# Mutations at the interface of a minibinder with MraZ

The target was the transcriptional regulator MraZ from Katanobacteria.

Target sequence: MFLGEYKASCTQGKRVAIPGKLRKKISGDTVIATRGYENSIVIVTPEHFETLLEGVTDQPFISADKREATRFLLGGAHELNVDSQGRIVIPESLIEHAHIASDDVVFVGLGNWIELWDEHQWEQYRAQMARESVEIANRLVNVND

Starting binder sequence: SDKEIAEILEDALIELATISRGMENFSKANGGKLSEKQVEFFLESAREVVKEAKKEIEEALKQ

Folding the sequences together gives this model.
Amino acid sequence: MFLGEYKASCTQGKRVAIPGKLRKKISGDTVIATRGYENSIVIVTPEHFETLLEGVTDQPFISADKREATRFLLGGAHELNVDSQGRIVIPESLIEHAHIASDDVVFVGLGNWIELWDEHQWEQYRAQMARESVEIANRLVNVND
Amino acid sequence: SDKEIAEILEDALIELATISRGMENFSKANGGKLSEKQVEFFLESAREVVKEAKKEIEEALKQ
């Protein structure tokens, strides 16, 4: 299970080290990176990626929604090698999708997956979610809604 | 401290909201239906966030 927020820096060639506390939870030397629905990169283990693909690829040409999901998940997915120092090279297409404008990035552990964000964009998202969290908490406490 | 506990709760709520949005967006991309394994993928993630927040609050109360 992946937990916590970790600041990191990309080096030349868009290489970044996966934080040690997250790296320890990854079996083997391979991760799958794909487009997040936010301005982010989703990083999962190959096993969890297979779980996410279940049902998406069963009948990819029957519905427009399933064709779009298949194209988004598979067409943007990259198998990345984790080197001996725990580093991955982030594909340019994913850098562009996530709008990573600087060397400063944040890894965010979300249980069964990791998200990689531009630091500035993460700060903006986090601030927005903090403002909205009071509404979510109020809804959970008010069971009569 | 009370401030530390409030920050732990706020962080946990942000993480849960992020997980919830992830599940919702993934469900929409799959035509509005998730398999049992896919639901468990997101549910396990939410449970871990809550478990970690509880642990952090317990540590904060020892100070």
């Amino acid at each position: 299970m992946f937990l916590g927020e970790y600041k990191a820096s990309c080096t030349q060639g868009k290489r970044v080290a996966i934080p040690g506390k997250l790296r320890k939870k990854i079996s083997g030397d391979t991760v799958i990176a794909t487009r997040g629905y936010e301005n982010s990169i989703v990083i999962v283990t190959p096993e969890h990626f297979e779980t996410l693909l279940e049902g998406v690829t069963d009948q990819p040409f029957i519905s427009a929604d399933k064709r779009e999901a298949t194209r988004f998940l598979l067409g943007g997915a990259h198998e990345l090698n984790v080197d001996s120092q725990g580093r991955i090279v982030i594909p340019e297409s994913l850098i562009e999708h996530a709008h990573i404008a600087s060397d400063d990035v944040v890894f965010v552990g979300l249980g069964n997956w990791i998200e990689l964000w531009d630091e500035h964009q993460w700060e903006q998202y986090r601030a927005q979610m903090a403002r909205e969290s009071v509404e979510i908490a109020n809804r959970l406490v008010n069971v009569n809604d | 401290s009370d401030k530390e506990i409030a920050e732990i709760l706020e962080d946990a709520l942000i993480e849960l909201a992020t997980i919830s949005r992830g599940m919702e967006n993934f469900s929409k991309a799959n035509g509005g239906k998730l398999s049992e394994k896919q639901v468990e993928f997101f549910l396990e993630s939410a449970r871990e966030v809550v478990k970690e927040a509880k642990k952090e609050i317990e540590e904060a109360l020892k100070q």

All structures and binding outcomes described here came from a structure prediction model, and none was measured in an assay.

## Binder helix 2 and the target surface around Asn112

R21E/S35E/S45R came out far behind the starting design in the prediction. Binder Arg21 had formed a salt bridge with target Glu38, and binder Ser45 had hydrogen-bonded to the backbone of target Leu110 and Asn112; Ser35 only grazed the target. The variant could not be placed reliably. Charge repulsion at position 21 and crowding at 45 were both plausible causes. The starting sequence remained the working design, the best so far and the basis for each new variant.

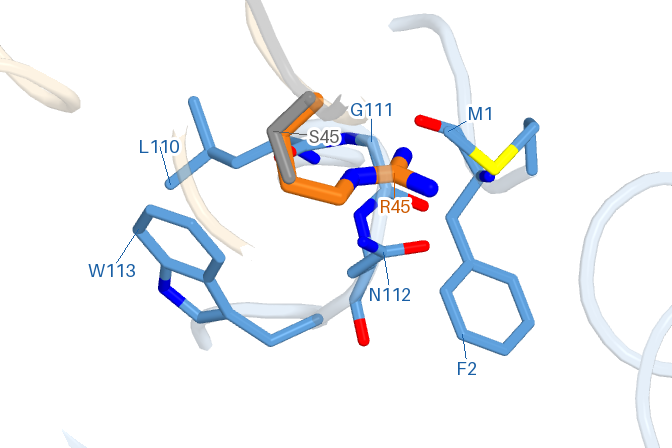
S45R laid onto the earlier design's pose near target Leu110, Gly111 and Asn112, with the old side chain in gray, the new one in orange and target residues in blue. The close-ups each come from a single predicted structure, whose polar contacts are dashed; the text follows the consensus of the predictions, so the two can differ.

F41Q was strongly disfavored by the calculation. Binder Phe41 had packed against target His48, Leu52, Asn112 and Trp113, whereas the glutamine variant had no dependable binding mode. A polar amide probably could not replace the ring on this largely hydrophobic patch.

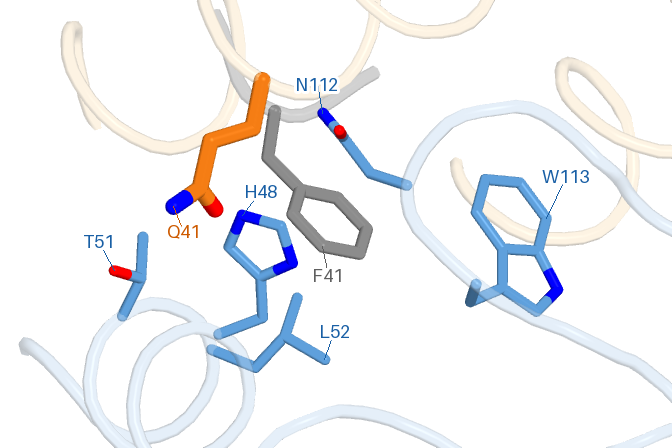
F41Q laid onto the earlier design's pose beside target His48, Leu52 and Trp113.

T18I/F41M/E52R was predicted to be severely damaging, and its placement was uncertain. It removed the hydrogen bond from binder Thr18 to target Tyr125, replaced the Phe41 ring, and reversed the charge of binder Glu52, which lay against target Leu3. Given F41Q, the missing ring was a reasonable suspect, though methionine was not tested alone.

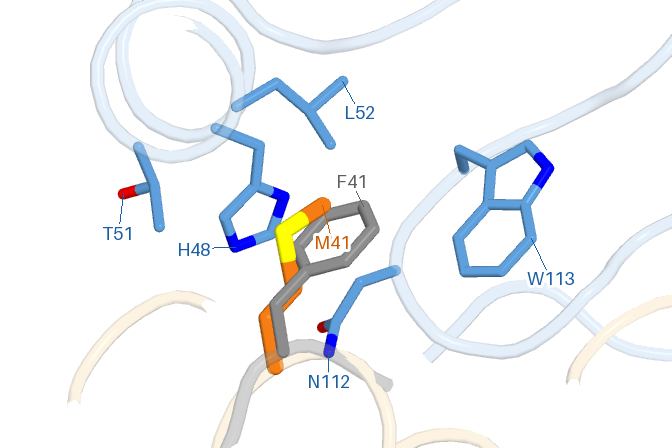
F41M beside target His48, Leu52 and Trp113.

With F42I, the modelled interaction became much weaker. Binder Phe42 had rested on target Leu52 and Trp113, while isoleucine made no consistent target contact. Contacts gained elsewhere, including binder Phe26 against Trp113, did not compensate. Hydrophobicity alone seemed insufficient without the reach of the ring.

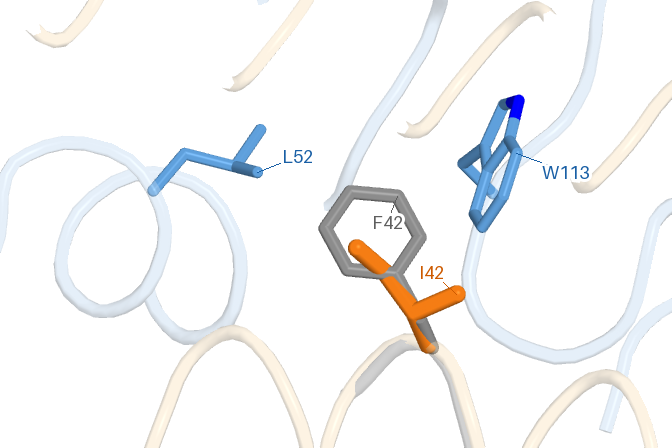
F42I near target Leu52 and Trp113.

N30H/Q38L/E48H was far inferior by the score and yielded no trustworthy complex. Binder Asn30 had made only marginal contact, and binder Glu48 had lain against target Met1 and Leu3. Binder Gln38 had hydrogen-bonded to the backbone of target Thr51, Leu52 and Glu54. A leucine side chain cannot form such bonds, a possible cause that this combination did not isolate.

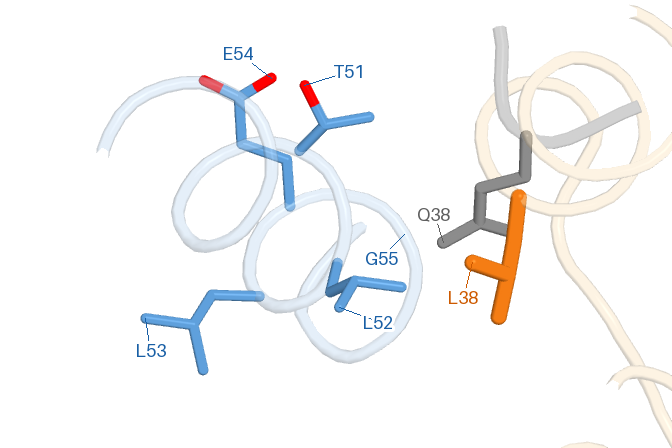
Q38L next to target Thr51, Leu52 and Glu54.

K37G was predicted to be tolerated, with essentially no change. Lysine and glycine alike only brushed target Thr51 and Glu54, suggesting that this binder side chain contributed little. The neighbouring Gln38 lost its hydrogen bond to Thr51 without evident cost. The working design was retained.

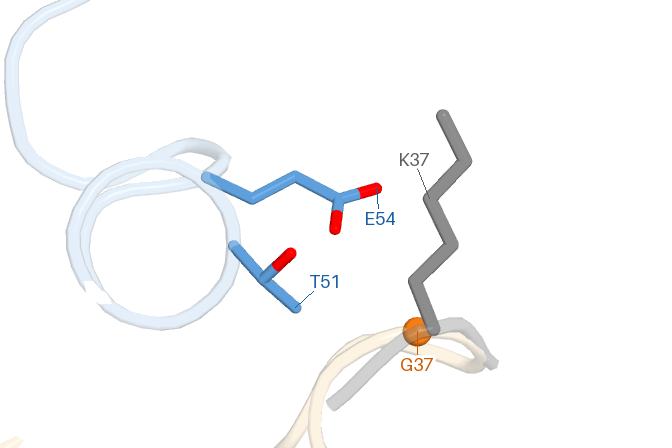
K37G near target Thr51 and Glu54.

## Contacts with target Ser133, Met1 and Leu110

L13F came out level in the prediction and was not adopted. Phenylalanine packed against target Ser133, which binder Leu13 had scarcely reached. A small polar residue probably offered the ring little surface to bury.

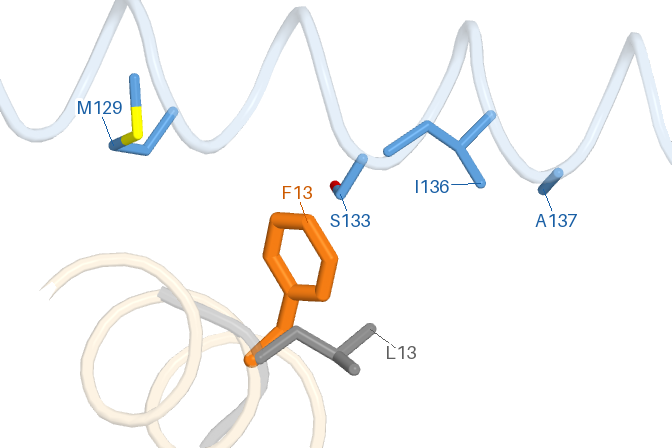
L13F beside target Ser133 and Ile136.

The calculation was also indifferent to E48M, which was set aside. Methionine kept the contact that binder Glu48 had made with target Met1 but lost the one with Leu3. Neither the negative charge nor that Leu3 contact appeared essential.

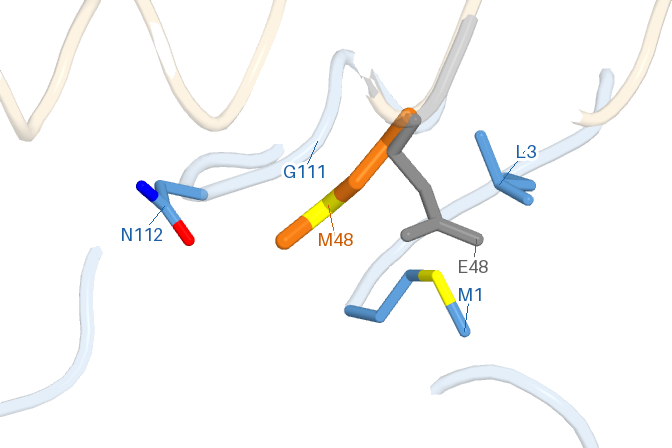
E48M near target Met1 and Leu3.

I19W fell far behind in the prediction. Binder Ile19 had packed against both target Leu110 and Trp113, and tryptophan retained only Trp113. The broad, rigid indole presumably fitted this site less well than the compact, branched isoleucine.

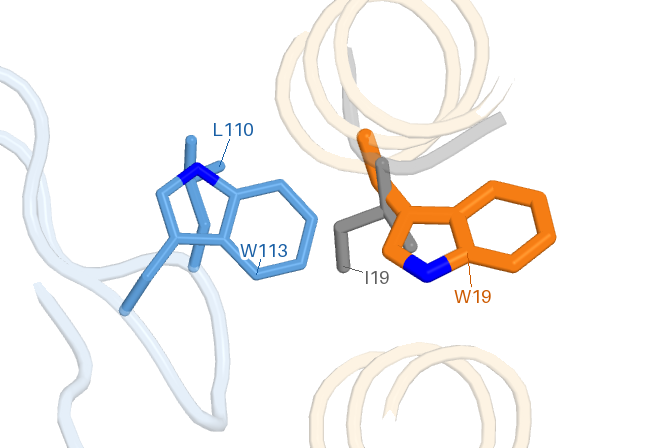
I19W beside target Leu110 and Trp113.

E15G left the modelled interaction about as strong as before and was not carried forward. Binder Glu15 had only skimmed target Leu110, as did glycine, so the glutamate apparently added little.

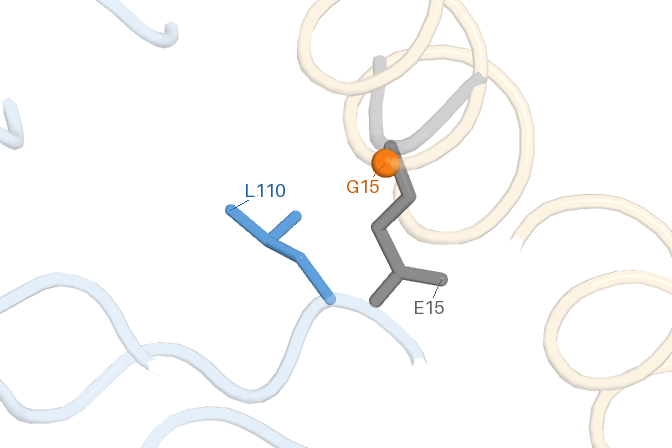
E15G near target Leu110.

## Binder helix 1 and positions 38 to 45 of helix 2

The calculation heavily disfavored L13F/I14M/Q38E, and no reliable arrangement emerged. Because L13F had been neutral alone, suspicion fell on the other mutations. Binder Ile14 had packed against target Arg126 and Met129, where flexible methionine might fit less well. Glutamate at binder position 38 lacked glutamine's hydrogen-bond donor and brought negative charge near target Glu54. These effects could not be separated.

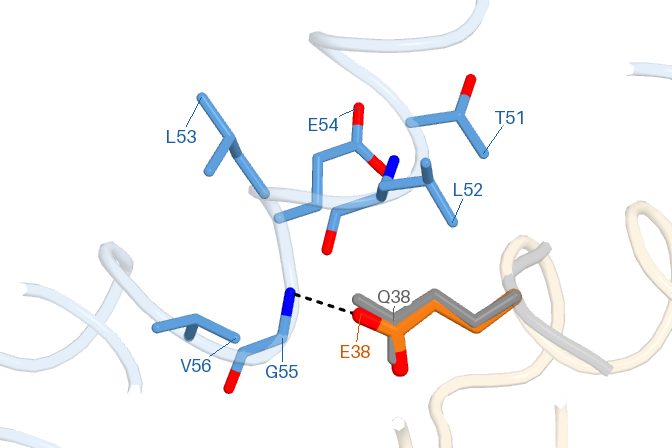
Q38E next to target Thr51, Leu52 and Glu54.

T18L was neither superior nor inferior by the score, so Thr18 stayed. Leucine gave up the hydrogen bond to target Tyr125 but kept the packing on Leu110 and Tyr125 and also reached Trp122. Elsewhere, binder Arg21 lost contact with target Met129, and binder Gln38 with the Thr51 backbone. The added hydrophobic packing may have offset these losses.

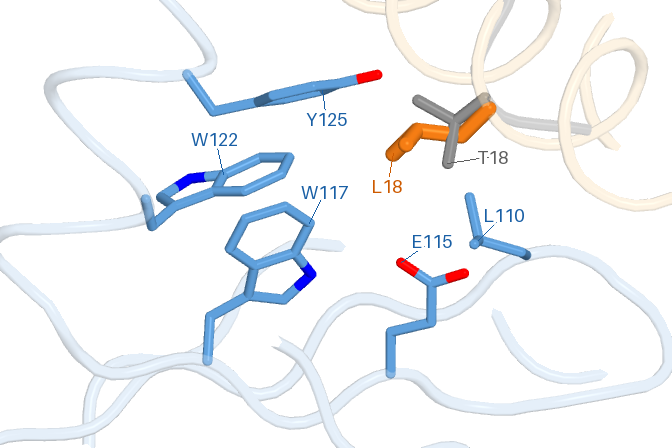
T18L among target Leu110, Trp122 and Tyr125.

Under I19L, the modelled interaction weakened sharply. Leucine matches isoleucine in size, yet the model no longer settled on a pose, leaving no new contacts to explain the result. Together with I19W, this suggested that target Leu110 and Trp113 suited isoleucine's particular shape.

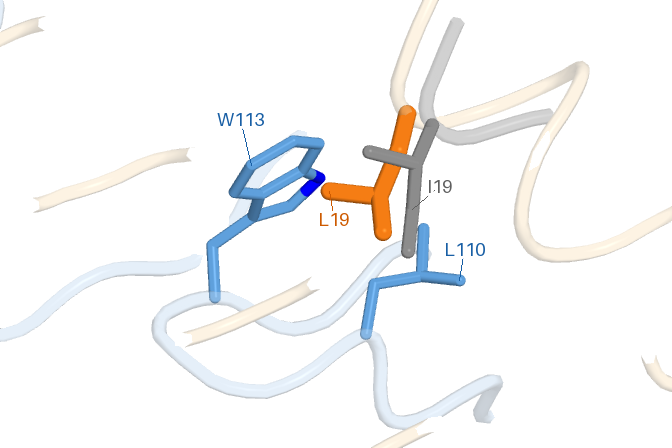
I19L beside target Leu110 and Trp113.

R21M/N25K/F41Q was predicted to be highly damaging and could not be positioned with confidence. It removed binder Arg21's salt bridge to target Glu38 and replaced binder Asn25, which had packed on target Tyr37. Since F41Q had caused a large loss alone, the variant revealed little about the other mutations.

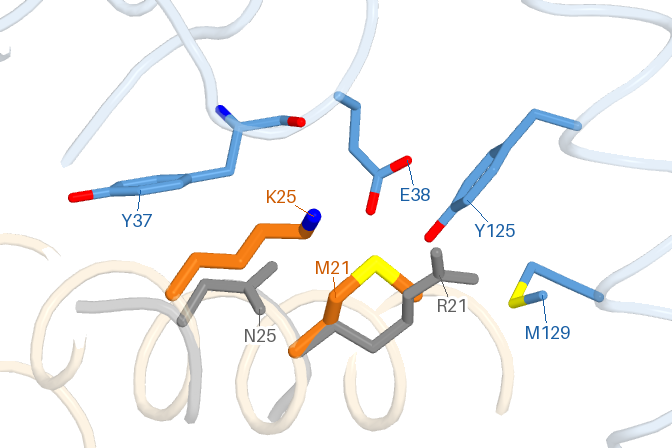
N25K and R21M laid onto the earlier design's pose near target Tyr37, Glu38 and Met129.

D11L/A17M/F42N came out well behind in the prediction, with a large loss and an unresolved binding mode. Binder Asp11 could no longer pair with target Arg126, and methionine enlarged binder Ala17, which had lightly touched target Met129 and Ile136. Polar asparagine replaced the Phe42 ring. In light of F42I, that mutation might have sufficed, but it was not isolated.

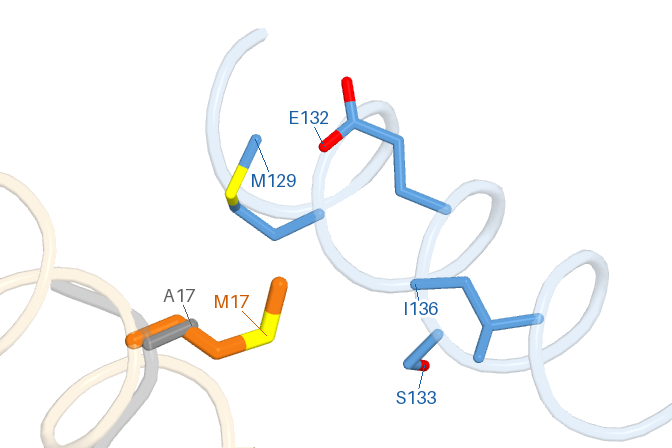
A17M near target Met129, Glu132, Ser133 and Ile136.

By the score, S45I was greatly inferior. Binder Ser45 had sat against target Gly111 while hydrogen-bonding to the flanking backbone, and the isoleucine variant had no credible pose. Like the arginine tried earlier, isoleucine is larger and lacks a hydroxyl, so this close approach to the loop probably required a small polar residue.

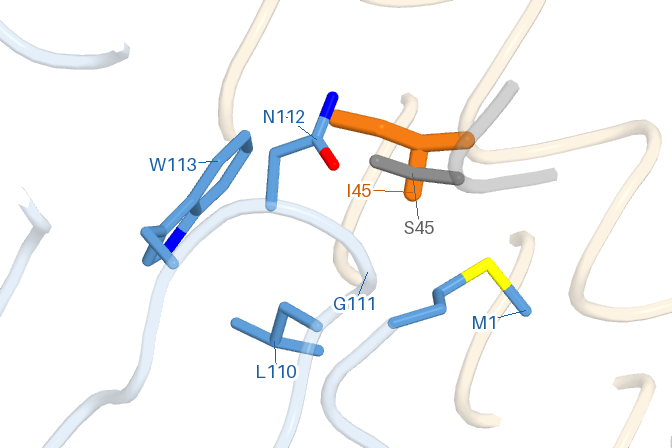
S45I beside target Leu110, Gly111 and Asn112.

## Binder helix 1 against target Glu5 and Trp122 to Ser133

E15H was favored by the calculation and became the working design. Where binder Glu15 had hardly engaged the target, histidine hydrogen-bonded to target Glu5 and packed against Glu5 and Leu110, although binder Ala29 lost contact with target Tyr37. Since glycine had been neutral here, the gain probably came from histidine's new contacts rather than simply from removing a negative charge.

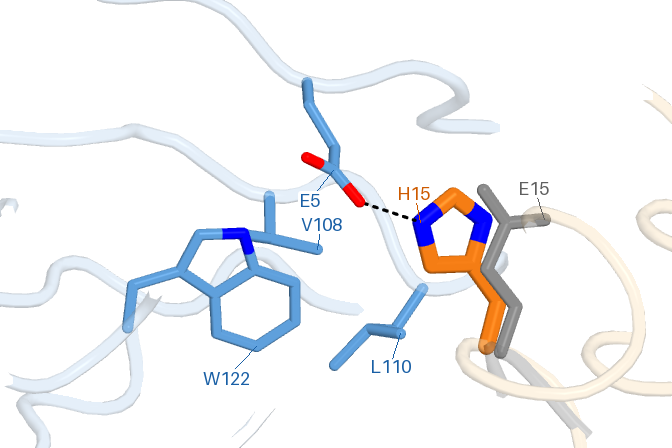
E15H beside target Glu5 and Leu110.

A17L/T18I/E48A, added to E15H, was predicted to be advantageous and was carried forward. Binder Leu17 packed on target Met129, Glu132 and Ser133, where alanine had made little contact. Binder Ile18 gave up the hydrogen bond to target Tyr125 but packed against Leu110, Trp122, Tyr125 and Met129. Binder Ala48 kept the contact with target Met1.

Elsewhere, binder Arg21 switched its salt bridge from target Glu38 to Glu132, binder His15 lost its packing on target Leu110, and binder Ser35 replaced Lys37 against target Glu54. Broader hydrophobic packing along helix 1 was a plausible explanation, but no single mutation could be credited. T18I had also appeared in the strongly disfavored variant containing F41M and E52R, which suggested that it had not caused that loss by itself.

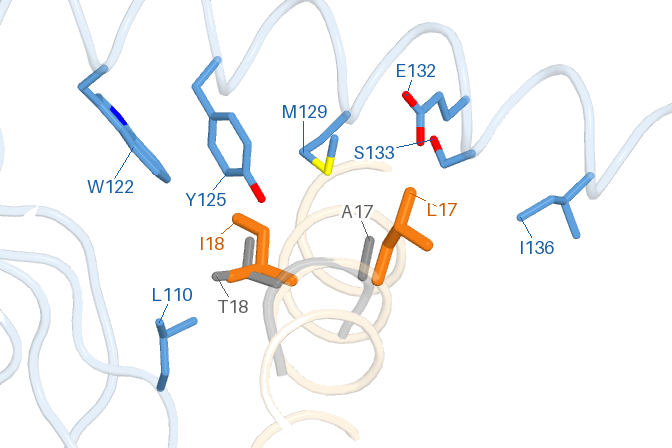
T18I and A17L against target Leu110, Trp122, Tyr125, Met129, Glu132 and Ser133.

## The interface as a whole

The best design overall carried E15H/A17L/T18I/E48A. It came out far ahead of the starting design in the prediction, and its interface was modelled with confidence.

Final binder sequence: SDKEIAEILEDALIHLLIISRGMENFSKANGGKLSEKQVEFFLESARAVVKEAKKEIEEALKQ

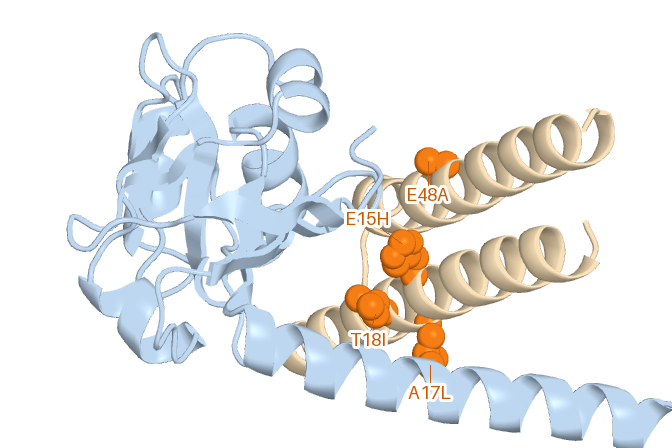
The whole final complex, with the target in pale blue, the binder in pale orange and the side chains that differ from the start as orange spheres.

The predictions favored a binder that covered the hydrophobic surface around target Leu52, Leu110 and Trp113 with phenylalanines at positions 41 and 42 and isoleucine at 19. Small, polar Ser45 suited the backbone of the target's Leu110 to Asn112 loop. Single mutations supported each of these preferences. Binder Gln38 bonded to the backbone around target Leu52, and binder Asp11 and Arg21 formed salt bridges, but these residues were changed only in combinations, so their importance was less certain.

The predicted gains came with a hydrogen-bonding histidine at binder position 15, facing target Glu5, and with a combination that placed branched hydrophobic residues at 17 and 18, near target Tyr125 and Met129. Binder positions 13, 37 and 48 tolerated the single mutations tried. The calculations argued against giving up either phenylalanine ring, enlarging Ser45, or reshaping Ile19, even to a residue as similar as leucine.